# Fitting a three-helix binder to a DUF86 protein

## The surface and the starting binder

The surface covered here was a helical face of a DUF86 domain-containing protein from unclassified Betaproteobacteria (the sequence may be one domain of it). Small and greasy residues sat there among arginines and lysines, so the face offered a binder both hydrophobic contact and charge. Structures and outcomes alike were computed, not measured, and whether any of these binders really binds is unknown.

Target sequence: MVDRDVVLRKSEAIEHHTSRLRDKMPVQAAALEANESLLNDVCFDLLQAVQACIDLAVHACTHEALGVPSSPSTAFALLANHGVIEAPLADRLSRAAGLRNIIVHRYTDLAASKLADAINAGLTDLDDFAAALRARAGTRHAQ

Starting binder, 64 residues: SSAFSSEERFWSFYLLKLYLTTIAKSRAKGGEEDLKFAKEVEDHVKENYSPEQIKEAEEELASQ

Folding the sequences together gives this model.
Amino acid sequence: MVDRDVVLRKSEAIEHHTSRLRDKMPVQAAALEANESLLNDVCFDLLQAVQACIDLAVHACTHEALGVPSSPSTAFALLANHGVIEAPLADRLSRAAGLRNIIVHRYTDLAASKLADAINAGLTDLDDFAAALRARAGTRHAQ
Amino acid sequence: SSAFSSEERFWSFYLLKLYLTTIAKSRAKGGEEDLKFAKEVEDHVKENYSPEQIKEAEEELASQ
């Protein structure tokens, strides 16, 4: 069983950062190219949301005794195998986990058009993950 | 037909194009750190996407 306080805190972090990104949507590639402060804000919020998802997944694996995941992908897969999230969501989150490494390493080198497209398409999965873990931490599942 | 579902076609597909573009840019820079980083991103792509999905994204990037 997951720690309710950790789940609530990480879920709030996810939703805080996705809300900040939604307030900027639709993100325009030309704006990212022209405004380094905007690029930094967008990359920071995306990084924080993705990192909070990873942290929450690892916490849930440990607290549910599912094993110690060797990677973010393994963490999401373990949750799916135990019915915490659906497998398609786990696959999409595992794919998104690569954003963490790219943003930390080279966010100023990112192709602005590709980053804008990904952001404009992708925030629902992060919020859906937060909601799934919040539901599991409660006494009633939304199942 | 696409190797991506309609949901995957938005998020996962756009992410894959971003990763492949990042790999190409890092390789073009050609420094030792750039090549190491490109390898890390490539390993992530191969771990998380099928060969069919990768091929579809590469073809779209090539056609612009």
């Amino acid at each position: 069983m997951v720690d309710r306080d950790v789940v609530l805190r990480k879920s709030e972090a996810i939703e805080h950062h996705t809300s900040r990104l939604r307030d900027k949507m639709p993100v325009q590639a030309a704006a990212l190219e022209a405004n380094e402060s905007l690029l930094n804000d967008v990359c920071f919020d995306l990084l924080q949301a993705v990192q909070a998802c990873i942290d929450l997944a690892v916490h849930a694996c440990t607290h549910e005794a599912l094993g110690v995941p060797s990677s973010p992908s393994t963490a999401f897969a373990l949750l799916a195998n135990h019915g915490v999230i659906e497998a398609p969501l786990a696959d999409r989150l595992s794919r998104a986990a690569g954003l963490r490494n790219i943003i930390v390493h080279r966010y100023t080198d990112l192709a602005a058009s590709k980053l804008a497209d990904a952001i404009n398409a992708g925030l629902t999965d992060l919020d859906d993950f937060a909601a799934a873990l919040r539901a599991r931490a409660g006494t009633r599942h939304a199942q | 037909s696409s190797a991506f579902s309609s949901e995957e076609r938005f998020w996962s597909f756009y992410l894959l194009k971003l990763y492949l573009t990042t790999i190409a840019k890092s390789r073009a820079k050609g420094g030792e750190e750039d090549l190491k980083f490109a390898k890390e991103v490539e390993d992530h792509v191969k771990e998380n996407y099928s060969p069919e999905q990768i091929k579809e994204a590469e073809e779209e990037l090539a056609s612009q």

On the binder's helix 1, W11, Y14 and L15 packed against a patch that included the target's A96, L99 and A118, while Y19 reached the backbone of the target's R95 and L99. Helix 2 laid F37, V41, H44 and N48 along the target's I102, G98 and R95. Acidic binder residues, among them E7, E8 and D34, paired with target arginines. Below, "the parent" is the best design so far, and every mutant is compared with it.

## Around the target's R95, G98 and I102

The first mutant carried two replacements, T22L on helix 1 and E40Y on helix 2. In the parent, T22 packed on the target's I102 and E40 hydrogen-bonded to its N101. The T22L, E40Y mutant was predicted to lose affinity for the target, and the parent was kept. The modelled binder had moved: L22 had no steady target contact, while Y40 hydrogen-bonded to the target's H16, H17, R20 and D45 and packed on R20 and F44. Perhaps the larger side chains suited the original site poorly, though the two effects cannot be separated.

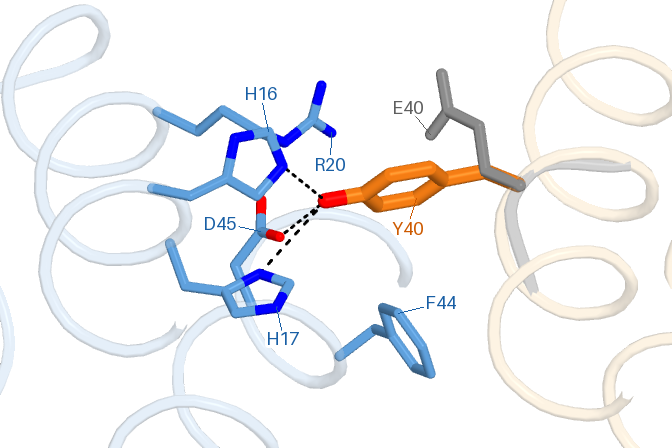
Close-up of E40Y with the old binder laid onto the new pose: old side chain gray, new one orange, and the target's H16, H17, R20, F44 and D45 blue. In every panel, a dashed line is a polar contact in that particular model; only those that persist from model to model count as bonds in the text.

The next mutant combined Y19F and H44F. The side chain of Y19 hydrogen-bonded to the backbone of the target's R95 and L99 and packed on G98, L99 and I102; H44 bonded to the backbone of R95 and packed on R95 and G98. What happened to predicted binding with Y19F and H44F was that it went down sharply, so neither was carried forward. The model gave no pose to trust. Phenylalanine has no hydroxyl, so lost hydrogen bonding at position 19 is a plausible contributor.

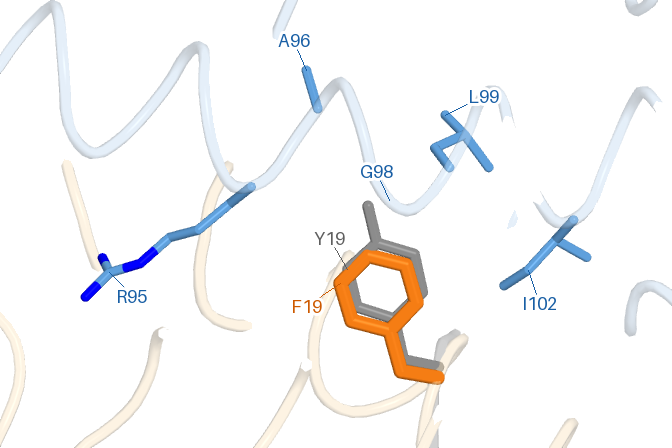
Close-up of Y19F beside the target's R95, A96, G98, L99 and I102.

Three replacements came together in E8D, F37Y and E47H. E8 packed on the target's R92 and formed a salt bridge with R95, F37 packed on N101, I102, H105 and R106, and E47 only grazed S71 and S73. Here the trio lowered predicted binding, and the parent stood. The pose shifted again: D8 and H47 had no steady target contact, while Y37 packed on and hydrogen-bonded to the target's T62 and H63. Aspartate keeps the charge of glutamate but is shorter, which may have weakened its hold on the arginines.

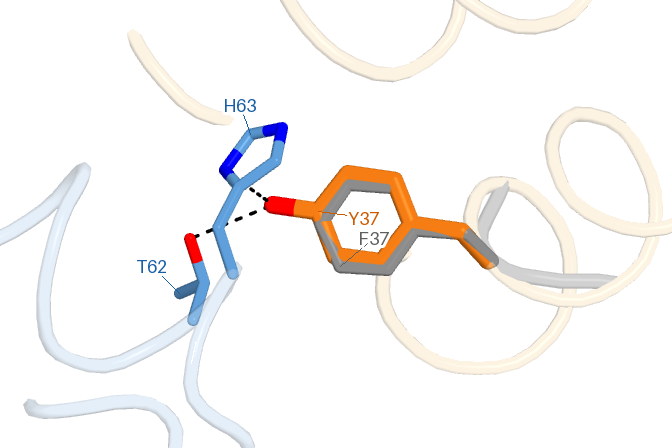
Close-up of F37Y with the old binder laid onto the new pose, showing the target's T62 and H63.

Q53E was tried alone. Q53, on helix 3, lay at the edge of the interface, just reaching the target's R95. Q53E was predicted to be a heavy loss for binding, and it was dropped. No reliable pose emerged. A negative charge near an arginine would ordinarily look helpful, so the contacts do not explain this result.

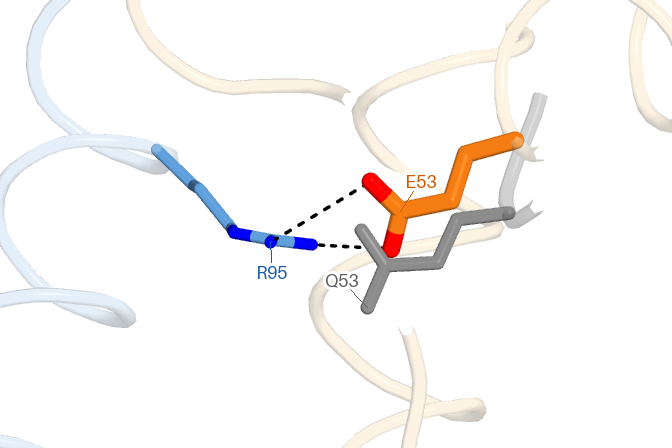
Close-up of Q53E beside the target's R95.

Another mutant joined Y19W, E33R and E40K. Y19 made the backbone hydrogen bonds and packing already described, E33 lay near the target's R106 with little contact, and E40 hydrogen-bonded to N101. Carrying Y19W, E33R and E40K, the binder was predicted to bind far worse than the parent, which stayed in place. Its new contacts could not be read with confidence. Tryptophan offers a large ring but no hydroxyl, so position 19 may again have lost its hydrogen bonds; the other two replacements could also have contributed.

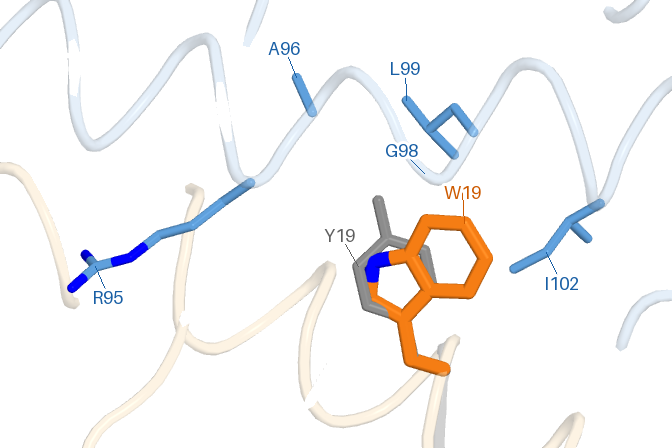
Close-up of Y19W, laid onto the earlier design's pose, with the target's R95, A96, G98, L99 and I102.

E8Q came by itself. As before, E8 packed on the target's R92 and paired with the charge of R95. The E8Q mutation severely compromised predicted affinity for the target, and E8 was retained. The modelled pose was too uncertain to compare contacts. Glutamine is close to glutamate in size but carries no charge, so losing the salt bridge is the likely reason.

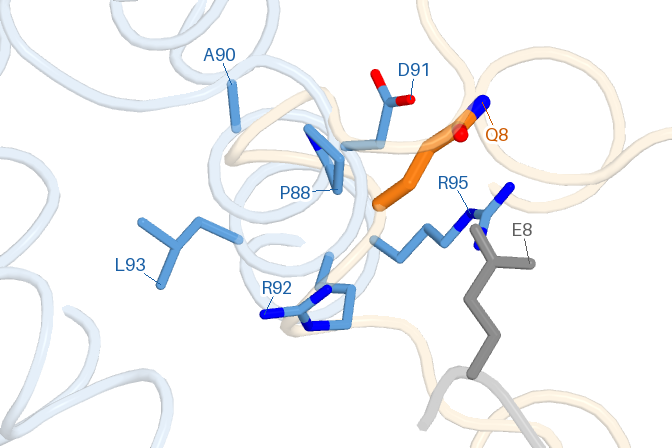
Close-up of E8Q, laid onto the earlier design's pose, with the target's R92 and R95 among the residues drawn.

R27K, H44F and N48H were then combined. R27 had no steady target contact. H44 bonded to the backbone of the target's R95 and packed on R95 and G98. The side chain of N48 hydrogen-bonded to S73 and packed on S94 and R95, while its backbone bonded to R95. The R27K, H44F, N48H mutant was predicted to lose a great deal of affinity, leaving the parent unchanged. With no dependable pose, the contacts cannot say which replacement mattered.

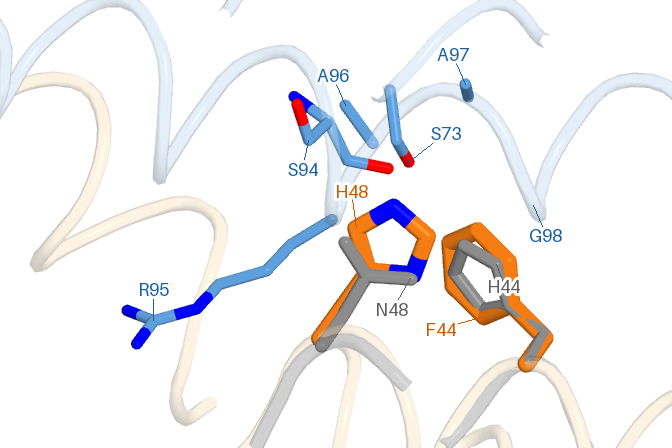
Close-up of H44F and N48H, laid onto the earlier design's pose, with the target's S73, S94, R95, A96, A97 and G98.

## Along helix 1, from the target's A96 to L110

One mutant carried L15R, K17R and F37I. L15 packed on the target's A96 and L99, K17 on K114, and F37 on N101, I102, H105 and R106. What happened to predicted binding with these three was that it fell steeply, so the parent remained. No pose was clear enough to interpret. L15R would put a positive charge where leucine met greasy residues, a likely but unisolated cause.

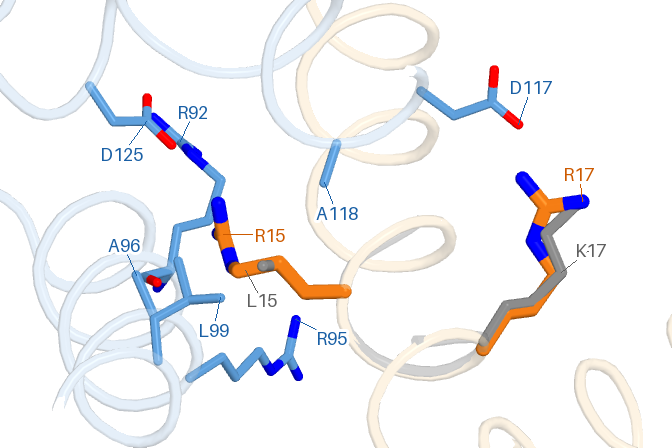
Close-up of L15R and K17R, laid onto the earlier design's pose, with the target's R92, R95, A96, L99, D117, A118 and D125.

W11Y and L18R were paired next. W11 packed on the target's A96, A118 and G122, and L18 on K114 and L115. Here W11Y with L18R greatly lowered predicted binding, and both were set aside. The model was unsure where the binder sat. An arginine at position 18 would bring a positive charge near the target's K114, which may have caused repulsion, but W11Y is not cleared.

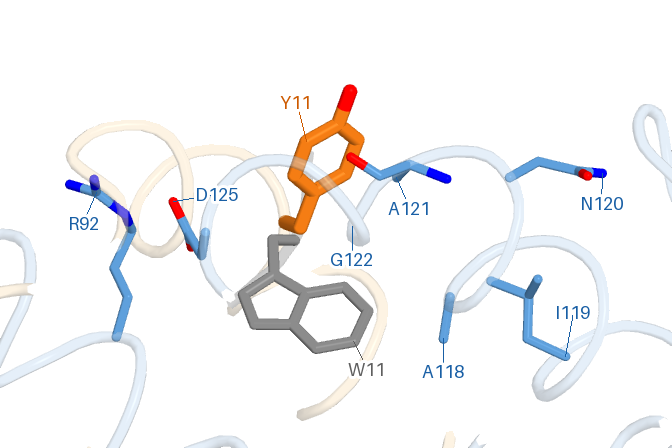
Close-up of W11Y, laid onto the earlier design's pose, with the target's A118, A121, G122 and D125 among the residues drawn.

F10E, K29L and D34T formed another set. F10 brushed the target's A121. K29 made a salt bridge with D109, despite lying near the like-charged R106, and D34 made one with R106. Together, F10E, K29L and D34T were predicted to be a severe loss for binding, and none was kept. The pose was not trustworthy. Neither leucine nor threonine can replace a salt bridge, so the loss of two charged pairs is a reasonable suspicion.

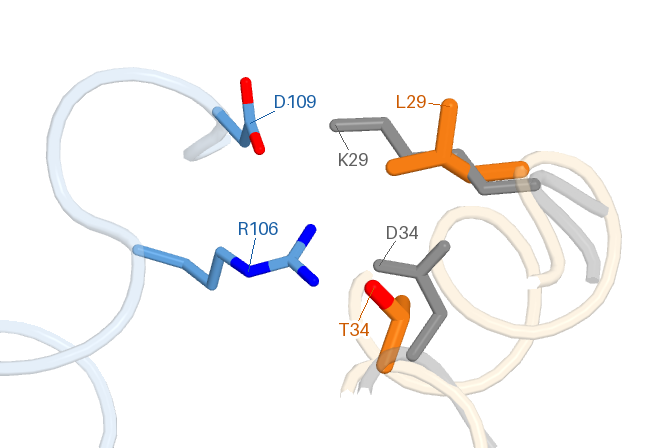
Close-up of K29L and D34T, laid onto the earlier design's pose, with the target's R106 and D109.

Y14A was a single replacement on helix 1. Y14 packed on the target's D117, A118 and A121. Carrying Y14A, the binder was predicted to bind better than the parent, and it became the new parent. A14 still packed on D117 and A118, and W11 gained contact with L126. A small side chain may simply suit the small alanines on this part of the target.

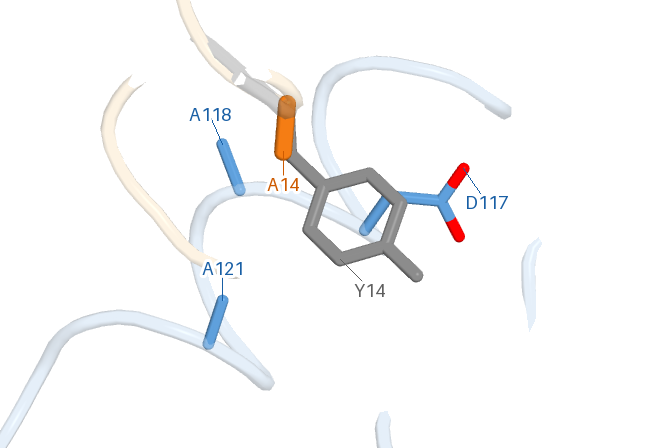
Close-up of Y14A beside the target's D117, A118 and A121.

W11F was then tested alone in this parent. W11 now packed on the target's R92, A96, A118, A121, G122, D125 and L126, and its side chain hydrogen-bonded to the backbone of A118. The W11F mutation spared predicted affinity for the target, leaving it about the same, and the parent kept W11. F11 retained packing on A96, A118 and A121; elsewhere, H44 lost a hydrogen bond to the backbone of G98. Phenylalanine is smaller but still aromatic and greasy, which may have been enough here.

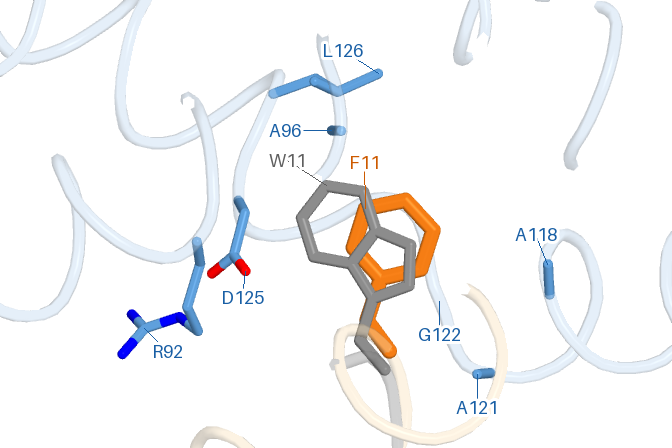
Close-up of W11F with the target's R92, A96, A118, A121, G122, D125 and L126.

W11L, S12D and K25V came as a group. W11 had the broad contacts just listed, S12 hydrogen-bonded to and packed on the target's R95, and K25 packed on L110 and hydrogen-bonded to its backbone. The W11L, S12D, K25V mutant was predicted to lose much of its affinity, and the parent was unchanged. L11 kept A118, A121 and G122, D12 gained a salt bridge with R95, and V25 still packed on L110. E8 gained packing on R92, but Q53 lost a hydrogen bond to R95. Valine cannot make lysine's hydrogen bond and leucine has no aromatic ring; either loss might have outweighed the new salt bridge.

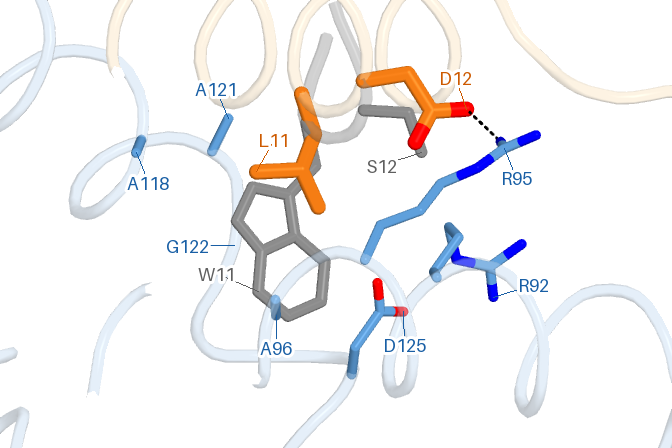
Close-up of W11L and S12D with the target's R92, R95, A96, A118, A121, G122 and D125.

## Helix 2 against the target's R95 and G98

The next mutant joined T22V to H44F. T22 packed on the target's I102; H44 packed on R95 and G98 and hydrogen-bonded to the backbone of both. What happened to predicted binding with T22V and H44F was that it went up, and both entered the parent. V22 kept I102, and F44 kept R95 and G98 without the hydrogen bonds. S26 gained packing on Y107, while A14 lost D117, K17 lost K114 and N48 lost S94. Greasier side chains may suit this strip, but the pair does not show which one helped.

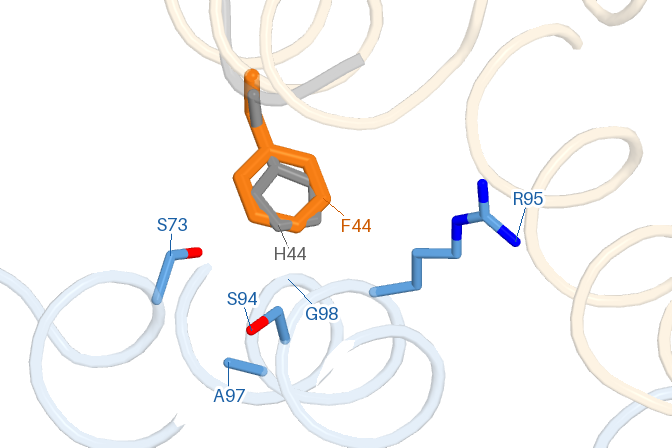
Close-up of H44F with the target's S73, S94, R95, A97 and G98.

F44I changed that same position alone. F44 packed on the target's R95 and G98. Here F44I lowered predicted binding, so F44 stayed. I44 packed on G98 and N101 but no longer on R95. A14 regained D117, L18 touched I102 and E40 hydrogen-bonded to N101, while D34 lost Y107. Isoleucine is greasy but not aromatic, and a ring may be the better partner for R95.

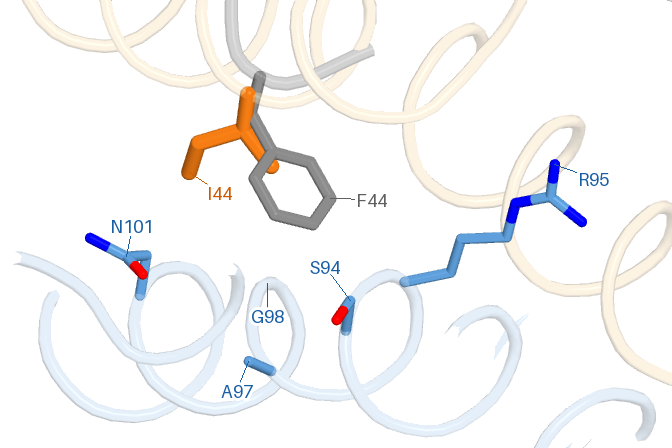
Close-up of F44I with the target's S94, R95, A97, G98 and N101.

N48H was also tried alone. The side chain of N48 hydrogen-bonded to the target's S73, and its backbone bonded to R95. N48H was predicted to be binding-neutral, and the parent kept N48. H48 preserved both hydrogen bonds and added packing on S94, while D34 lost Y107. Both side chains are polar, which fits their shared bond to S73.

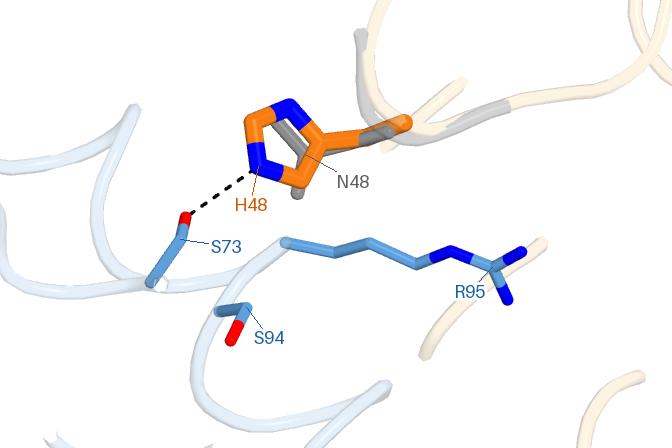
Close-up of N48H with the target's S73, S94 and R95.

## Both faces of the binder, from the target's I102 to A118

Y19S and V22S were introduced together. Y19 hydrogen-bonded to the backbone of the target's R95 and L99 and packed on G98 and I102, which V22 also touched. Carrying Y19S and V22S, the binder was predicted to bind far worse than the parent, which was retained. The new contacts could not be resolved. Serine has a hydroxyl but no ring and little greasy surface, so lost packing is the likely cause.

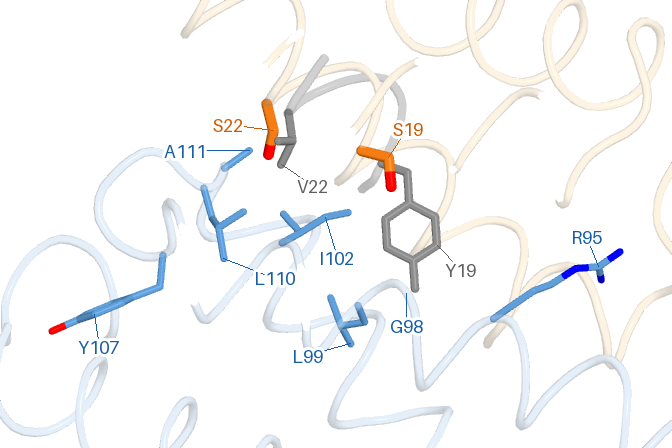
Close-up of Y19S and V22S with the target's R95, G98, L99, I102, Y107, L110 and A111.

W11F was revisited alone in the current parent. W11 packed on the target's A96, A118, A121, G122, D125 and L126 and hydrogen-bonded to the backbone of A118. The W11F mutant was predicted to keep the affinity of the parent, which still carried W11. F11 held A96, A118 and A121, K17 gained K114 and D34 lost Y107. As before, a smaller aromatic ring seemed sufficient.

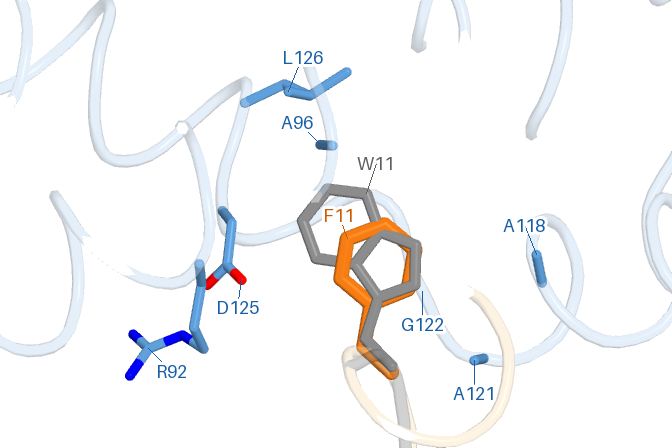
Close-up of W11F in the later parent, with the target's R92, A96, A118, A121, G122, D125 and L126.

Another mutant brought W11F, N48H and Q53E together. W11 and N48 had the contacts just described, and Q53 hydrogen-bonded to the target's R95. This combination boosted predicted affinity for the target and became the new parent. F11 packed on A118 and L123, H48 kept its bonds to S73 and R95, and E53 formed a salt bridge with R95. E8 switched its salt bridge from R95 to R92, and L61 gained K114. Since W11F and N48H had each been neutral alone in this background, the new charge pair at position 53 may have helped, but Q53E was not isolated here and a joint effect remains possible.

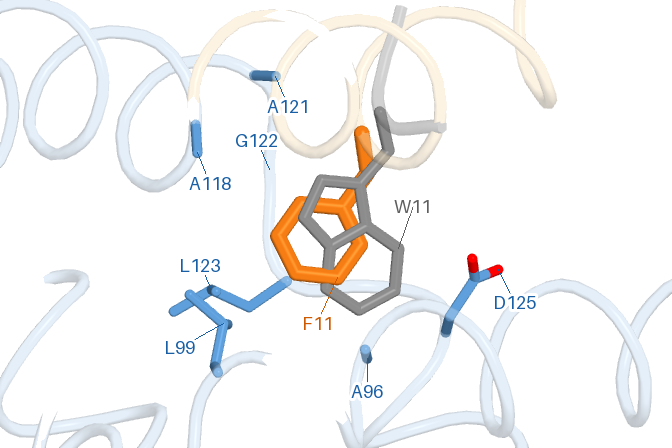
Close-up of W11F in the triple mutant, with the target's A96, L99, A118, A121, G122, L123 and D125.

## The best design

That triple mutant was the best of the run, predicted to bind far better than the starting binder, with a confidently modelled interface. It differed from the start by W11F, Y14A, T22V, H44F, N48H and Q53E.

Best binder: SSAFSSEERFFSFALLKLYLTVIAKSRAKGGEEDLKFAKEVEDFVKEHYSPEEIKEAEEELASQ

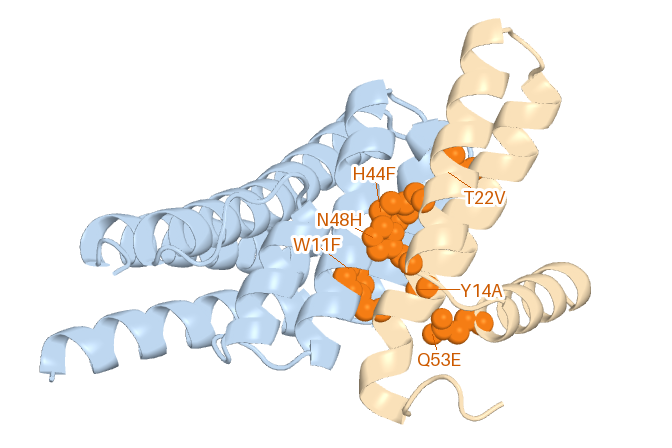
The whole complex, target pale blue and binder pale orange, with the side chains that differ from the start as orange spheres.

## What this target wants from a binder

The predictions favor a tyrosine at binder position 19, where it can both pack on the target's G98 and I102 and hydrogen-bond to the backbone of R95 and L99. Phenylalanine, tryptophan and serine each lack part of that combination, and all three fell in sharply worse mutants, though always with other replacements.

They favor glutamate at position 8, facing the target's R92 and R95. Removing its charge was costly on its own; the shorter aspartate appeared only in a losing group. Glutamate at position 53 is more conditional: it was harmful in the starting binder, yet part of a winning combination later.

Against the small, greasy patch around the target's A96 and A118, alanine at position 14 was the clearest single gain. Position 11 tolerated tryptophan or phenylalanine equally when tested alone; tyrosine and leucine appeared only in losing groups. Leucines at positions 15 and 18 are worth keeping, and arginine there is best avoided, although neither arginine was isolated.

Along helix 2, phenylalanine at position 44 is favored over isoleucine against R95 and G98, but its advantage over histidine depended on context and company. Position 48 accepts asparagine or histidine, both able to bond to S73. Position 22 seems to want a modest greasy side chain such as valine beside I102, and phenylalanine at position 37 remains a sensible choice there too; the evidence for both comes from grouped replacements.